Tuning a nanobody against a Xanthomonadaceae lipoprotein

The target, a lipoprotein from Xanthomonadaceae: MGILILAFAVSACAHSTVKPLIDTRPAVNVQELEGRFRFPKCVVSVPLTQDQAIASAGSVGAPRINERQEWRELTEKIAPGDELRHVWCMPRRGRGGVDLVGLFRGKHLLAEVHTVFVD

The starting nanobody (both chains are numbered sequentially): EVQLVESGGGLVQPGGSLRLSCAASGSIASARILAWYRQAPGKGRELVAGINPLDGELYADSVKGRFTISRDNAKNTLYLQMNSLRPEDTAVYYCAFYGPGGGSRRLKGYWGQGTLVTVSS

This is the structural model for those sequences.
Amino acid sequence: MGILILAFAVSACAHSTVKPLIDTRPAVNVQELEGRFRFPKCVVSVPLTQDQAIASAGSVGAPRINERQEWRELTEKIAPGDELRHVWCMPRRGRGGVDLVGLFRGKHLLAEVHTVFVD
Amino acid sequence: EVQLVESGGGLVQPGGSLRLSCAASGSIASARILAWYRQAPGKGRELVAGINPLDGELYADSVKGRFTISRDNAKNTLYLQMNSLRPEDTAVYYCAFYGPGGGSRRLKGYWGQGTLVTVSS
């Protein structure tokens, strides 16, 4: 009796398929996050591993974010149960914006590394 | 030099639909952020919808479920499909393109001149 072994992962091409899913019902406090950045409209990703967060930052123009000092400082703060999430905020009035990887503890943002500046 | 030209505005009755287009002179594939803003008479400019390199779509609460942002990189065009239009949607609509050119780790914003949408019976 044979066992059929199916499906190896398809090799990913070097294209922009490394995109985190947007969390449509996030457990983190988006309203508090919006208040911190002068009330932009924000979305957050699902929780990410460190490797996923690095790849996500690369996809928005911040390759090798893990080589930055602020990244090492952020990762030194990680405790069990903490989450990394990509945060994207559009200003309501058309100037500036927020794009960052955030360290969340429960509902709250504890630390962040900005990927690119929008202004 | 990037130039943006909006089109598709006009007069429409409440409940109607319009599709706005934003044609770019440069490639929109290099854009990190694409957005529609609007400015109603006597008010400040406000975000309507945005799309980022993560394909995350972001909508103002007042338009969610009625408006859809999309892009076509081959046609170098950003779209805003506006359904179930209301009088309070009356505004000049602007497209915005944020991409390289702002320096290290910075995006530069480019804006069109706008297209007028009037929703009136």
């Amino acid at each position: 009796m044979g066992i059929l072994i199916l499906a190896f992962a398809v090799s990913a091409c070097a294209h922009s398929t490394v995109k985190p899913l947007i969390d449509t019902r996030p457990a983190v406090n988006v309203q508090e996050l919006e208040g911190r950045f002068r009330f932009p409209k924000c979305v957050v990703s699902v929780p990410l591993t460190q490797d996923q967060a690095i790849a996500s930052a690369g996809s928005v123009g911040a390759p090798r974010i893990n080589e930055r000092q602020e990244w090492r400082e952020l990762t030194e703060k990680i405790a069990p149960g903490d989450e990394l999430r990509h945060v994207w905020c559009m200003p309501r009035r058309g100037r500036g914006g927020v794009d960052l990887v955030g360290l969340f503890r429960g509902k709250h943002l504890l630390a962040e590394v900005h990927t690119v500046f929008v202004d | 030099e990037v130039q943006l030209v909006e089109s598709g505005g006009g007069l429409v009755q409440p409940g109607g639909s319009l599709r706005l287009s934003c044609a770019a002179s440069g490639s929109i594939a290099s854009a990190r952020i694409l957005a529609w803003y609007r400015q109603a008479p006597g008010k400040g400019r406000e975000l309507v919808a945005g799309i980022n390199p993560l394909d995350g779509e972001l909508y103002a609460d007042s338009v969610k479920g009625r408006f859809t942002i999309s892009r076509d990189n081959a046609k170098n065009t950003l779209y805003l499909q506006m359904n179930s239009l209301r009088p309070e949607d009356t505004a000049v609509y602007y497209c915005a393109f944020y991409g390289p050119g702002g320096g290290s780790r910075r995006l530069k914003g480019y804006w069109g001149q706008g297209t007028l949408v009037t929703v009136s019976s």

All structures here are computed, and effects on binding are judged from those models rather than measured.

1. The nanobody's Ile33 rests on target Met90 and Val118, Gly50 grazes target Trp88, and Tyr98 touches target Val118 and hydrogen-bonds to the Gly94 backbone. Is a design with Ile33→Met, Gly50→Phe and Tyr98→Met going to bind worse? Yes, it is predicted to be far worse. No reliable complex emerges, and the blame cannot be divided among the mutations. The starting sequence remains the working design.

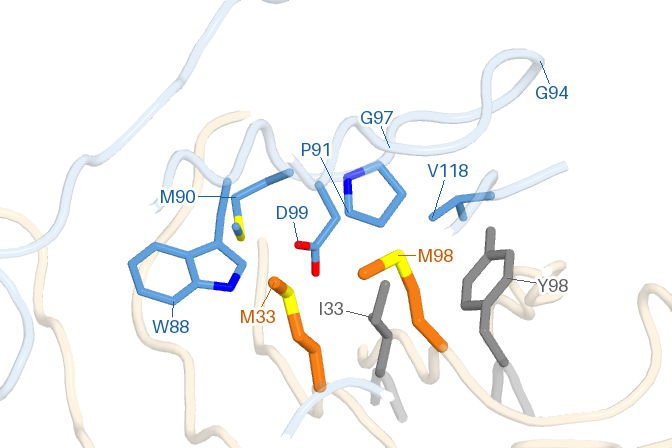
Ile33→Met and Tyr98→Met near target Trp88, Met90, Gly94 and Val118, with old side chains gray, new ones orange and target residues blue. Here and below, any dashes link polar atoms that lie close in one sampled model; the text follows the consensus of the predictions, so the two can differ.

2. Gly50, in CDR2, only brushes target Trp88. True or false: Gly50→Leu alone would favor binding? False; it is predicted to disfavor binding severely. The model again finds no convincing arrangement. Glycine has no side chain, so a likely reading is that this spot has no room for leucine, or for the earlier phenylalanine. Gly50 stays.

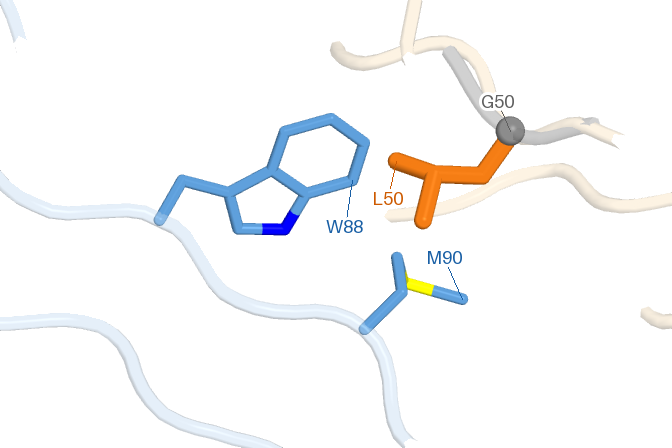
Gly50→Leu, laid onto the earlier pose, near target Trp88 and Met90.

3. Pro53 lies against target Val60, Tyr59 skims target Lys41, and Tyr98 meets target Gly94 and Val118. Where does a design with Pro53→Thr, Tyr59→Gln and Tyr98→Ser stand relative to the working design? Far behind, by prediction. With no dependable placement there are no new contacts to read, though losing the ring at 98 may contribute. None is kept.

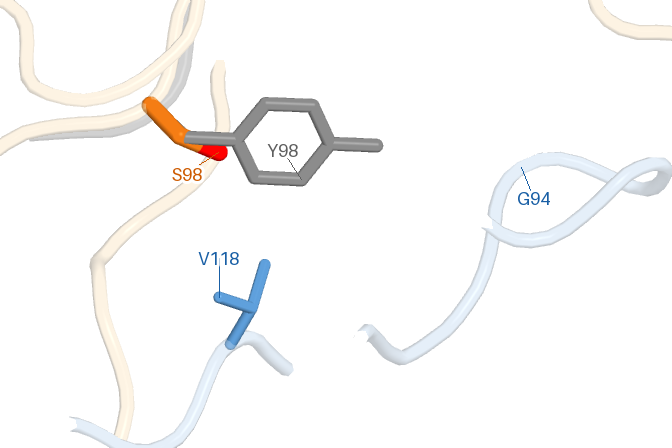
Tyr98→Ser, laid onto the earlier pose, near target Gly94 and Val118.

4. Tyr59 makes only glancing contact with target Lys41. Would you expect Tyr59→Gln by itself to loosen the nanobody's hold? Yes, the modelled hold loosens. Glutamine grazes Lys41 just as tyrosine does, so the contacts do not explain the loss. Tyrosine is retained.

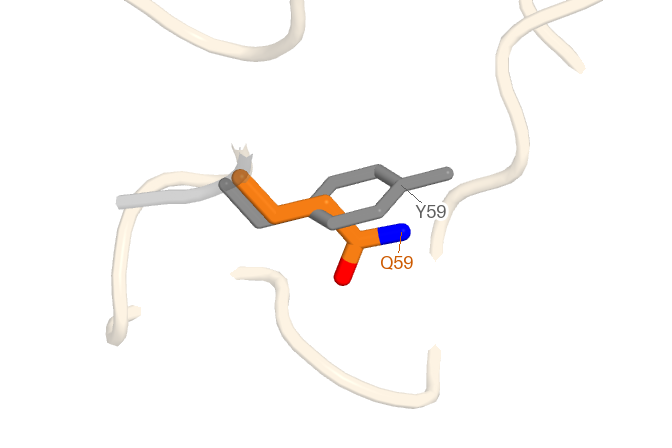
Tyr59→Gln, with no target residue close enough to be drawn.

5. Arg32 in CDR1 skims target Ser59, Val60 and Gly61, Pro53 leans on Val60, and Asp55 forms a salt bridge with target Lys19. Do Arg32→Ile, Pro53→Arg and Asp55→Gly make a better binder? Yes, the prediction says they do. Ile32 settles against Val60 and Arg53 hydrogen-bonds to the Ser59 backbone, while the salt bridge disappears and Ile33 leaves Val118. A nonpolar partner plausibly suits the valine, but the credit is shared. All three mutations enter the working design.

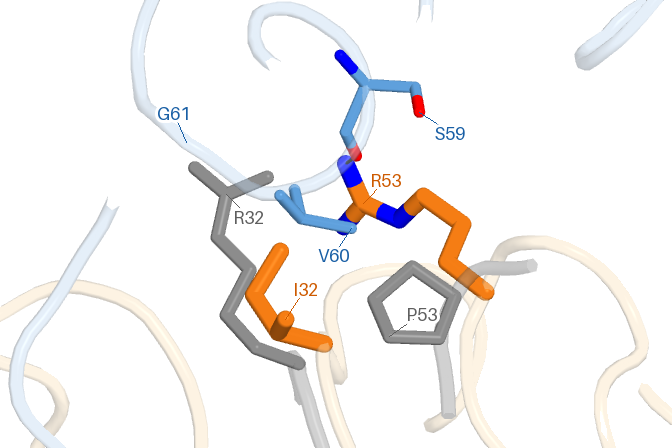
Arg32→Ile and Pro53→Arg beside target Ser59, Val60 and Gly61.

6. Ile33 now sits against target Trp88 and Met90. How does Ile33→Leu compare with the working design? It probably underperforms. Leucine reaches the same residues, so the contacts offer no explanation. Isoleucine branches closer to the backbone and may simply fit better, and it stays.

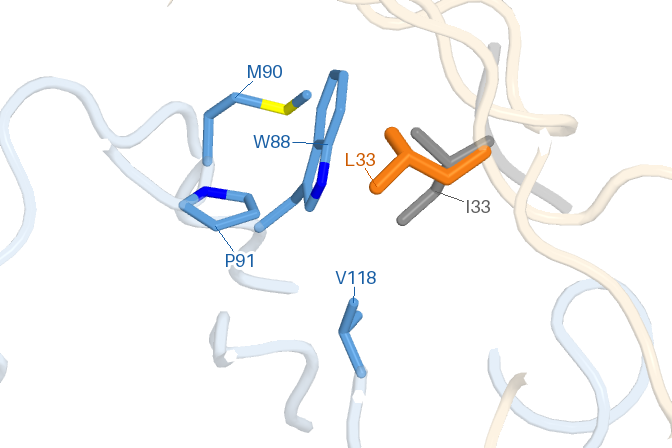
Ile33→Leu near target Trp88, Met90 and Val118.

7. In CDR3, Tyr98 meets target Gly94 and Val118, while Leu107 lies on target Val116 and Val118 and forms backbone hydrogen bonds with Phe117 and Asp119. Is a design with Tyr98→Trp and Leu107→Gly going to bind worse? Yes, much worse in the prediction. Trp98 touches Arg95 and Val118 but loses the Gly94 hydrogen bond, and Gly107 keeps only the Phe117 bond. Uncovering the valines is a plausible cost, though either mutation could be responsible. Both are dropped.

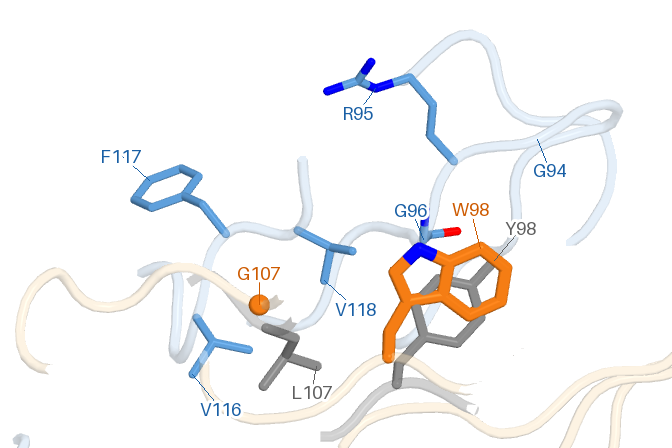
Tyr98→Trp and Leu107→Gly near target Gly94, Arg95, Val116, Phe117 and Val118.

8. Ile32 touches target Val60, and Leu58 spreads over target Lys41, Cys42, Val43, Trp88 and Met90. True or false: Ile32→Trp with Leu58→Tyr would favor binding? False; the pair is predicted to disfavor it strongly. Trp32 trades Val60 for target Trp88, Pro91, Asp99 and Val118, hydrogen-bonding to Asp99. Tyr58 loses Cys42 and Val43, and the nanobody's Asp61 loses its salt bridge to Lys41. The larger rings may push the surfaces out of register, and neither is kept.

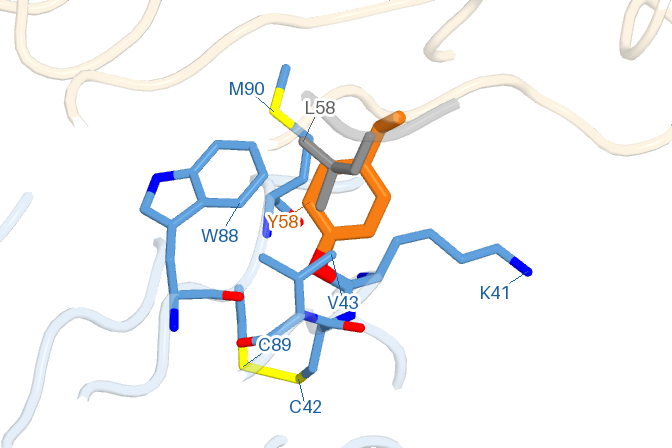
Leu58→Tyr among target Lys41, Cys42, Val43, Trp88 and Met90.

9. Gly55 has no lasting contact with the target. Where does Gly55→Glu stand against the working design? About level in predicted binding. Glutamate finds no steady partner, so it does not restore the Lys19 salt bridge that aspartate made here, and Leu107's backbone bond to target Asp119 lapses. The side chain probably faces solvent. Gly55 is retained.

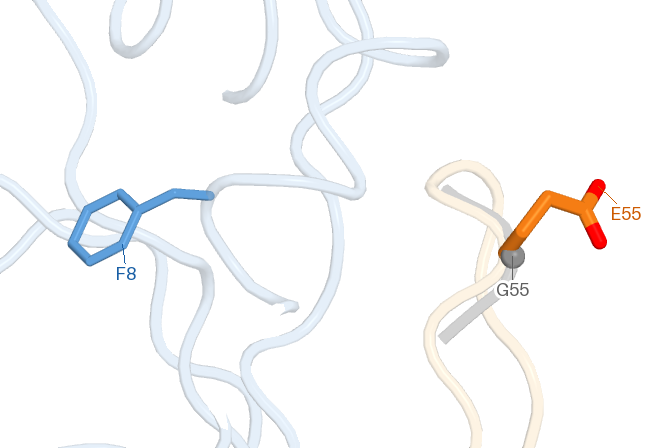
Gly55→Glu, with target Phe8 drawn.

10. Asn52 rests on target Trp88, Tyr98 meets target Gly94 and Val118, and Leu107 runs along target Val116 to Asp119. Would you expect Asn52→Thr, Tyr98→Met and Leu107→Thr to loosen the hold? Yes, the predicted hold loosens greatly. No trustworthy complex forms, perhaps because CDR2 and CDR3 are disturbed at once. The working design is unchanged.

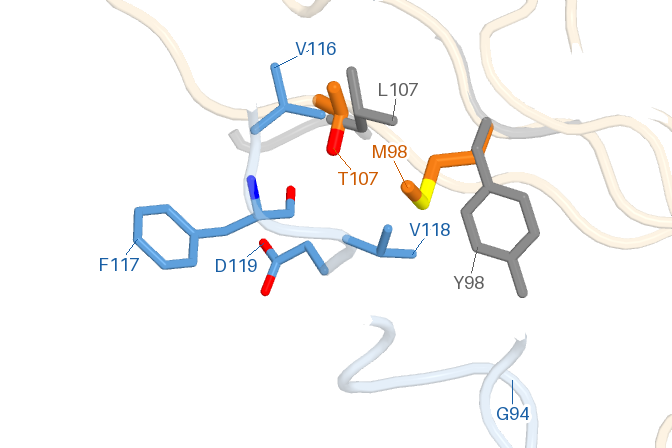
Leu107→Thr and Tyr98→Met, laid onto the earlier pose, near target Gly94 and Val116 to Asp119.

11. Gly56 brushes target Ile22 and Trp88, Glu57 brushes target Val43 and Trp88, and Leu107 covers target Val116 and Val118. Do Gly56→Val, Glu57→Pro and Leu107→Ser make a better binder? No, a worse one is predicted. Val56 nestles against Ile22 and Trp88, while Pro57 remains peripheral. Ser107 hydrogen-bonds to the backbone of target Phe117 and Asp119 but abandons the valines, which suggests that polar bonds may not replace nonpolar cover. The set is discarded.

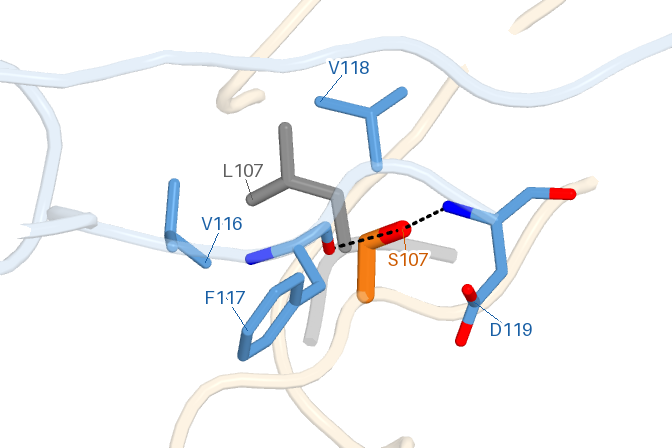
Leu107→Ser beside target Val116, Phe117, Val118 and Asp119.

12. Leu107 combines contact with target Val116 and Val118 and backbone bonds to Phe117 and Asp119. How does Leu107→Met compare with the working design? It probably underperforms, and by a wide margin. Methionine keeps both valines and the Phe117 bond but loses the Asp119 bond. That bond also lapses in design 9 at no evident cost, so leucine's branched, less flexible shape may be what counts. Leu107 stays.

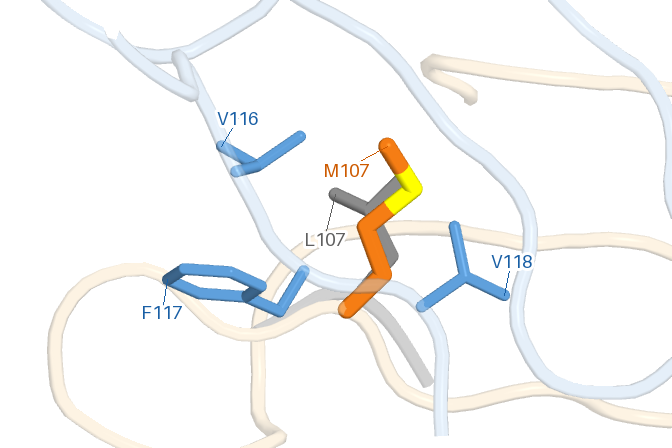
Leu107→Met beside target Val116, Phe117 and Val118.

13. Arg53 hydrogen-bonds to the backbone of target Ser59. Is the reversion Arg53→Pro going to bind worse? Yes, the model rates it worse. Proline returns to target Val60 but cannot donate a hydrogen bond, and Leu58 slips off target Cys42. Arginine therefore seems to contribute to the gain in design 5, and it is retained.

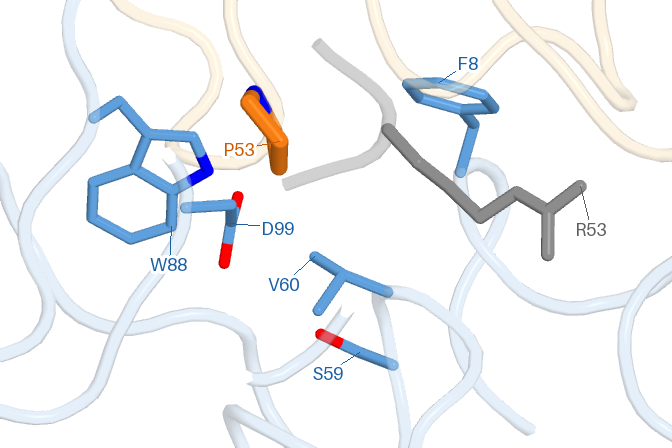
Arg53→Pro near target Ser59, Val60 and Trp88.

14. Ile51 grazes target Trp88, and Tyr98 touches target Gly94 and Val118, hydrogen-bonding to the former. True or false: Ile51→Val with Tyr98→Thr would favor binding? False; the pair is expected to disfavor it. Val51 still grazes Trp88, while Thr98 only skims target Arg95 and Val118. Nearby, framework Tyr37 loses its hydrogen bond to target Pro91, and Trp111 leaves Gly94. Threonine is probably too short to fill in for tyrosine, though it is not tested alone. Neither mutation is adopted.

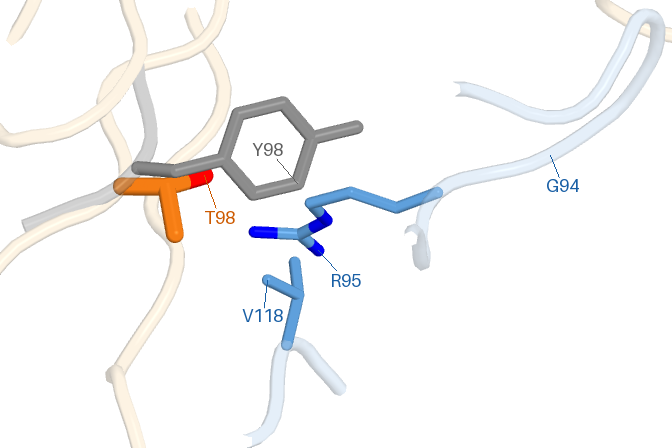
Tyr98→Thr near target Gly94, Arg95 and Val118.

15. Asn52 sits against target Trp88. Where does Asn52→Val stand relative to the working design? Far behind in the prediction. Valine keeps Trp88 and adds target Ile22, but its neighbors rearrange: Ile33 leaves Trp88, Tyr37 leaves target Met90, and Leu54 moves from target Val60 to Trp88. A side chain branched near the backbone, like the threonine tried earlier, may distort CDR2. Asn52 stays.

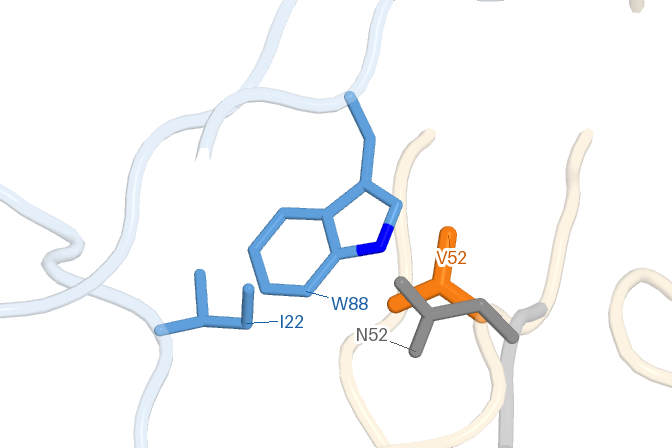
Asn52→Val beside target Ile22 and Trp88.

16. Tyr59 skims target Lys41, Tyr98 meets target Gly94 and Val118, and Leu107 lines target Val116 to Asp119. Would you expect Tyr59→Glu, Tyr98→Leu and Leu107→Ile to loosen the hold? Yes, the computed hold is far looser. The model cannot place the nanobody with confidence, so no contact identifies a cause. Mutations at 59 and 107 have each cost something alone, and all three are set aside.

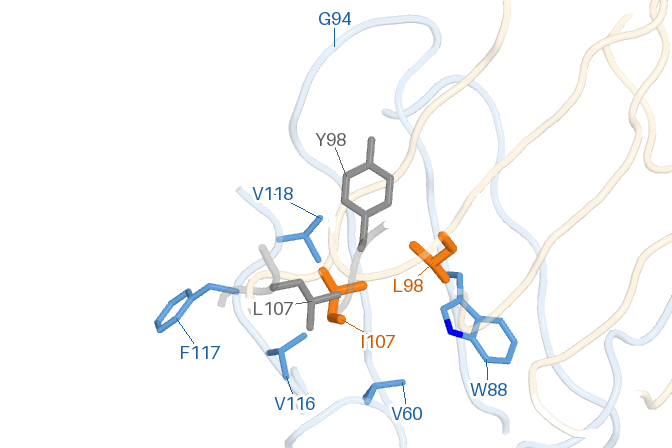
Leu107→Ile and Tyr98→Leu near target Gly94, Val116, Phe117 and Val118.

17. Gly56 lightly touches target Ile22 and Trp88, and Ser104 has no stable partner on the target. Do Gly56→Val and Ser104→Gln make a better binder? Yes, they are predicted to. Val56 fits against target Lys19, Pro20, Ile22 and Trp88, and the Gly55 backbone hydrogen-bonds to Lys19, although Arg53 loses its bond to target Ser59. Gln104 makes no steady contact. Valine filling a largely nonpolar gap is the likelier cause, though it is not isolated, and its companions may have masked it in design 11. Both mutations join the working design.

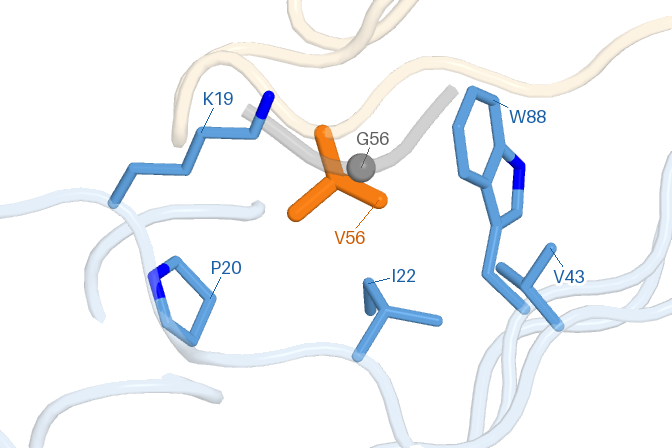
Gly56→Val among target Lys19, Pro20, Ile22 and Trp88.

18. Gly109, near the end of CDR3, makes no consistent target contact. How does Gly109→Pro compare with the working design? It probably outperforms it. Proline rests on target Asp119, Tyr98 switches its hydrogen bond from the backbone of target Gly94 to that of Asp119, and framework Glu46 gains a salt bridge with target Arg93. Tyr37 gives up Arg93 and Gly94. Proline's rigid ring may hold the loop in a shape that suits the target's C-terminus, and it is carried forward.

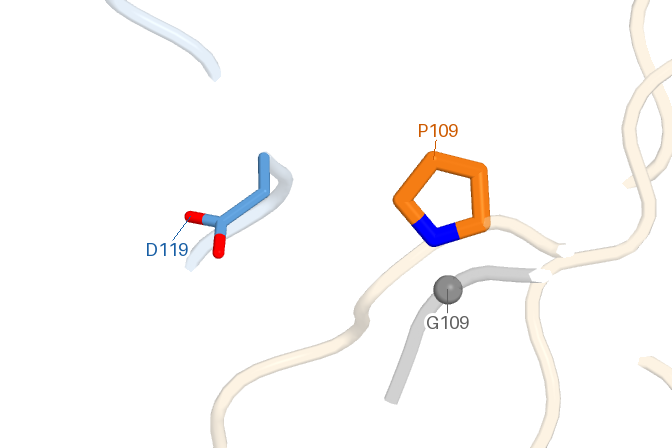
Gly109→Pro beside target Asp119.

19. Leu54 touches target Lys19, Pro20, Ser56, Ser59 and Val60, Arg106 forms a salt bridge with target Asp119, and Leu107 lies on target Val116. Is a design with Leu54→Ser, Arg106→Tyr and Leu107→Val going to bind worse? Yes, far worse by prediction. Ser54 keeps only Lys19, Tyr106 gives up the salt bridge and lies on target Phe117, and Val107 shifts to target Val118 while keeping its backbone bonds. Lost packing and lost charge pairing could both contribute. None is kept.

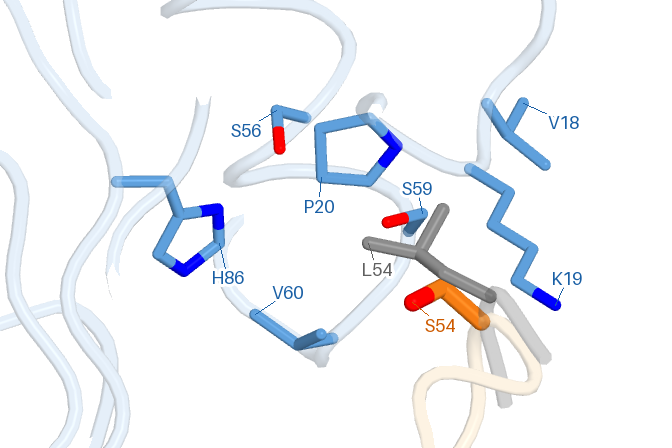
Leu54→Ser near target Lys19, Pro20, Ser56, Ser59 and Val60.

The best overall is design 18, which carries Arg32→Ile, Pro53→Arg, Asp55→Gly, Gly56→Val, Ser104→Gln and Gly109→Pro. Its interface is modelled with confidence, and it is predicted to bind far better than the starting nanobody.

Its sequence: EVQLVESGGGLVQPGGSLRLSCAASGSIASAIILAWYRQAPGKGRELVAGINRLGVELYADSVKGRFTISRDNAKNTLYLQMNSLRPEDTAVYYCAFYGPGGGQRRLKPYWGQGTLVTVSS

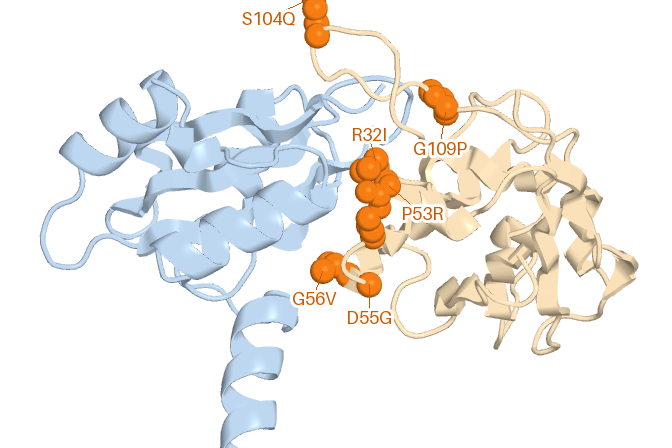
The whole final complex, with the target pale blue, the nanobody pale orange and the side chains that differ from the start as orange spheres.

What does this target want from a binder? The predictions favor a closely fitted, mostly nonpolar cover around target Trp88 and Met90, supplied by the nanobody's Ile33, Val56 and Leu58, with Asn52 alongside and glycine at 50. Ile32 and Leu54 cover target Val60. Arginine is preferred over proline at 53, although its hydrogen bond does not persist.

At the target's C-terminus, they favor Leu107 on Val116, backbone pairing with Phe117 and Asp119, and a rigid Pro109. Tyr98 offers both a ring and a hydrogen bond there, and every design replacing it fares worse, though always alongside other mutations. Salt bridges join the nanobody's Glu46, Asp61 and Arg106 to target Arg93, Lys41 and Asp119 respectively, while framework Tyr37 and Leu47 hydrogen-bond to the backbone of target Pro91 and Arg92.

The predictions discourage bulk at 50, valine at 52, large rings at 32 and 58 together, and glutamine in place of Tyr59. Even conservative swaps at 33 and 107 cost predicted binding, so shape appears to matter as much as nonpolar character. Position 55, which accepts glycine or glutamate about equally, seems the more forgiving place to vary.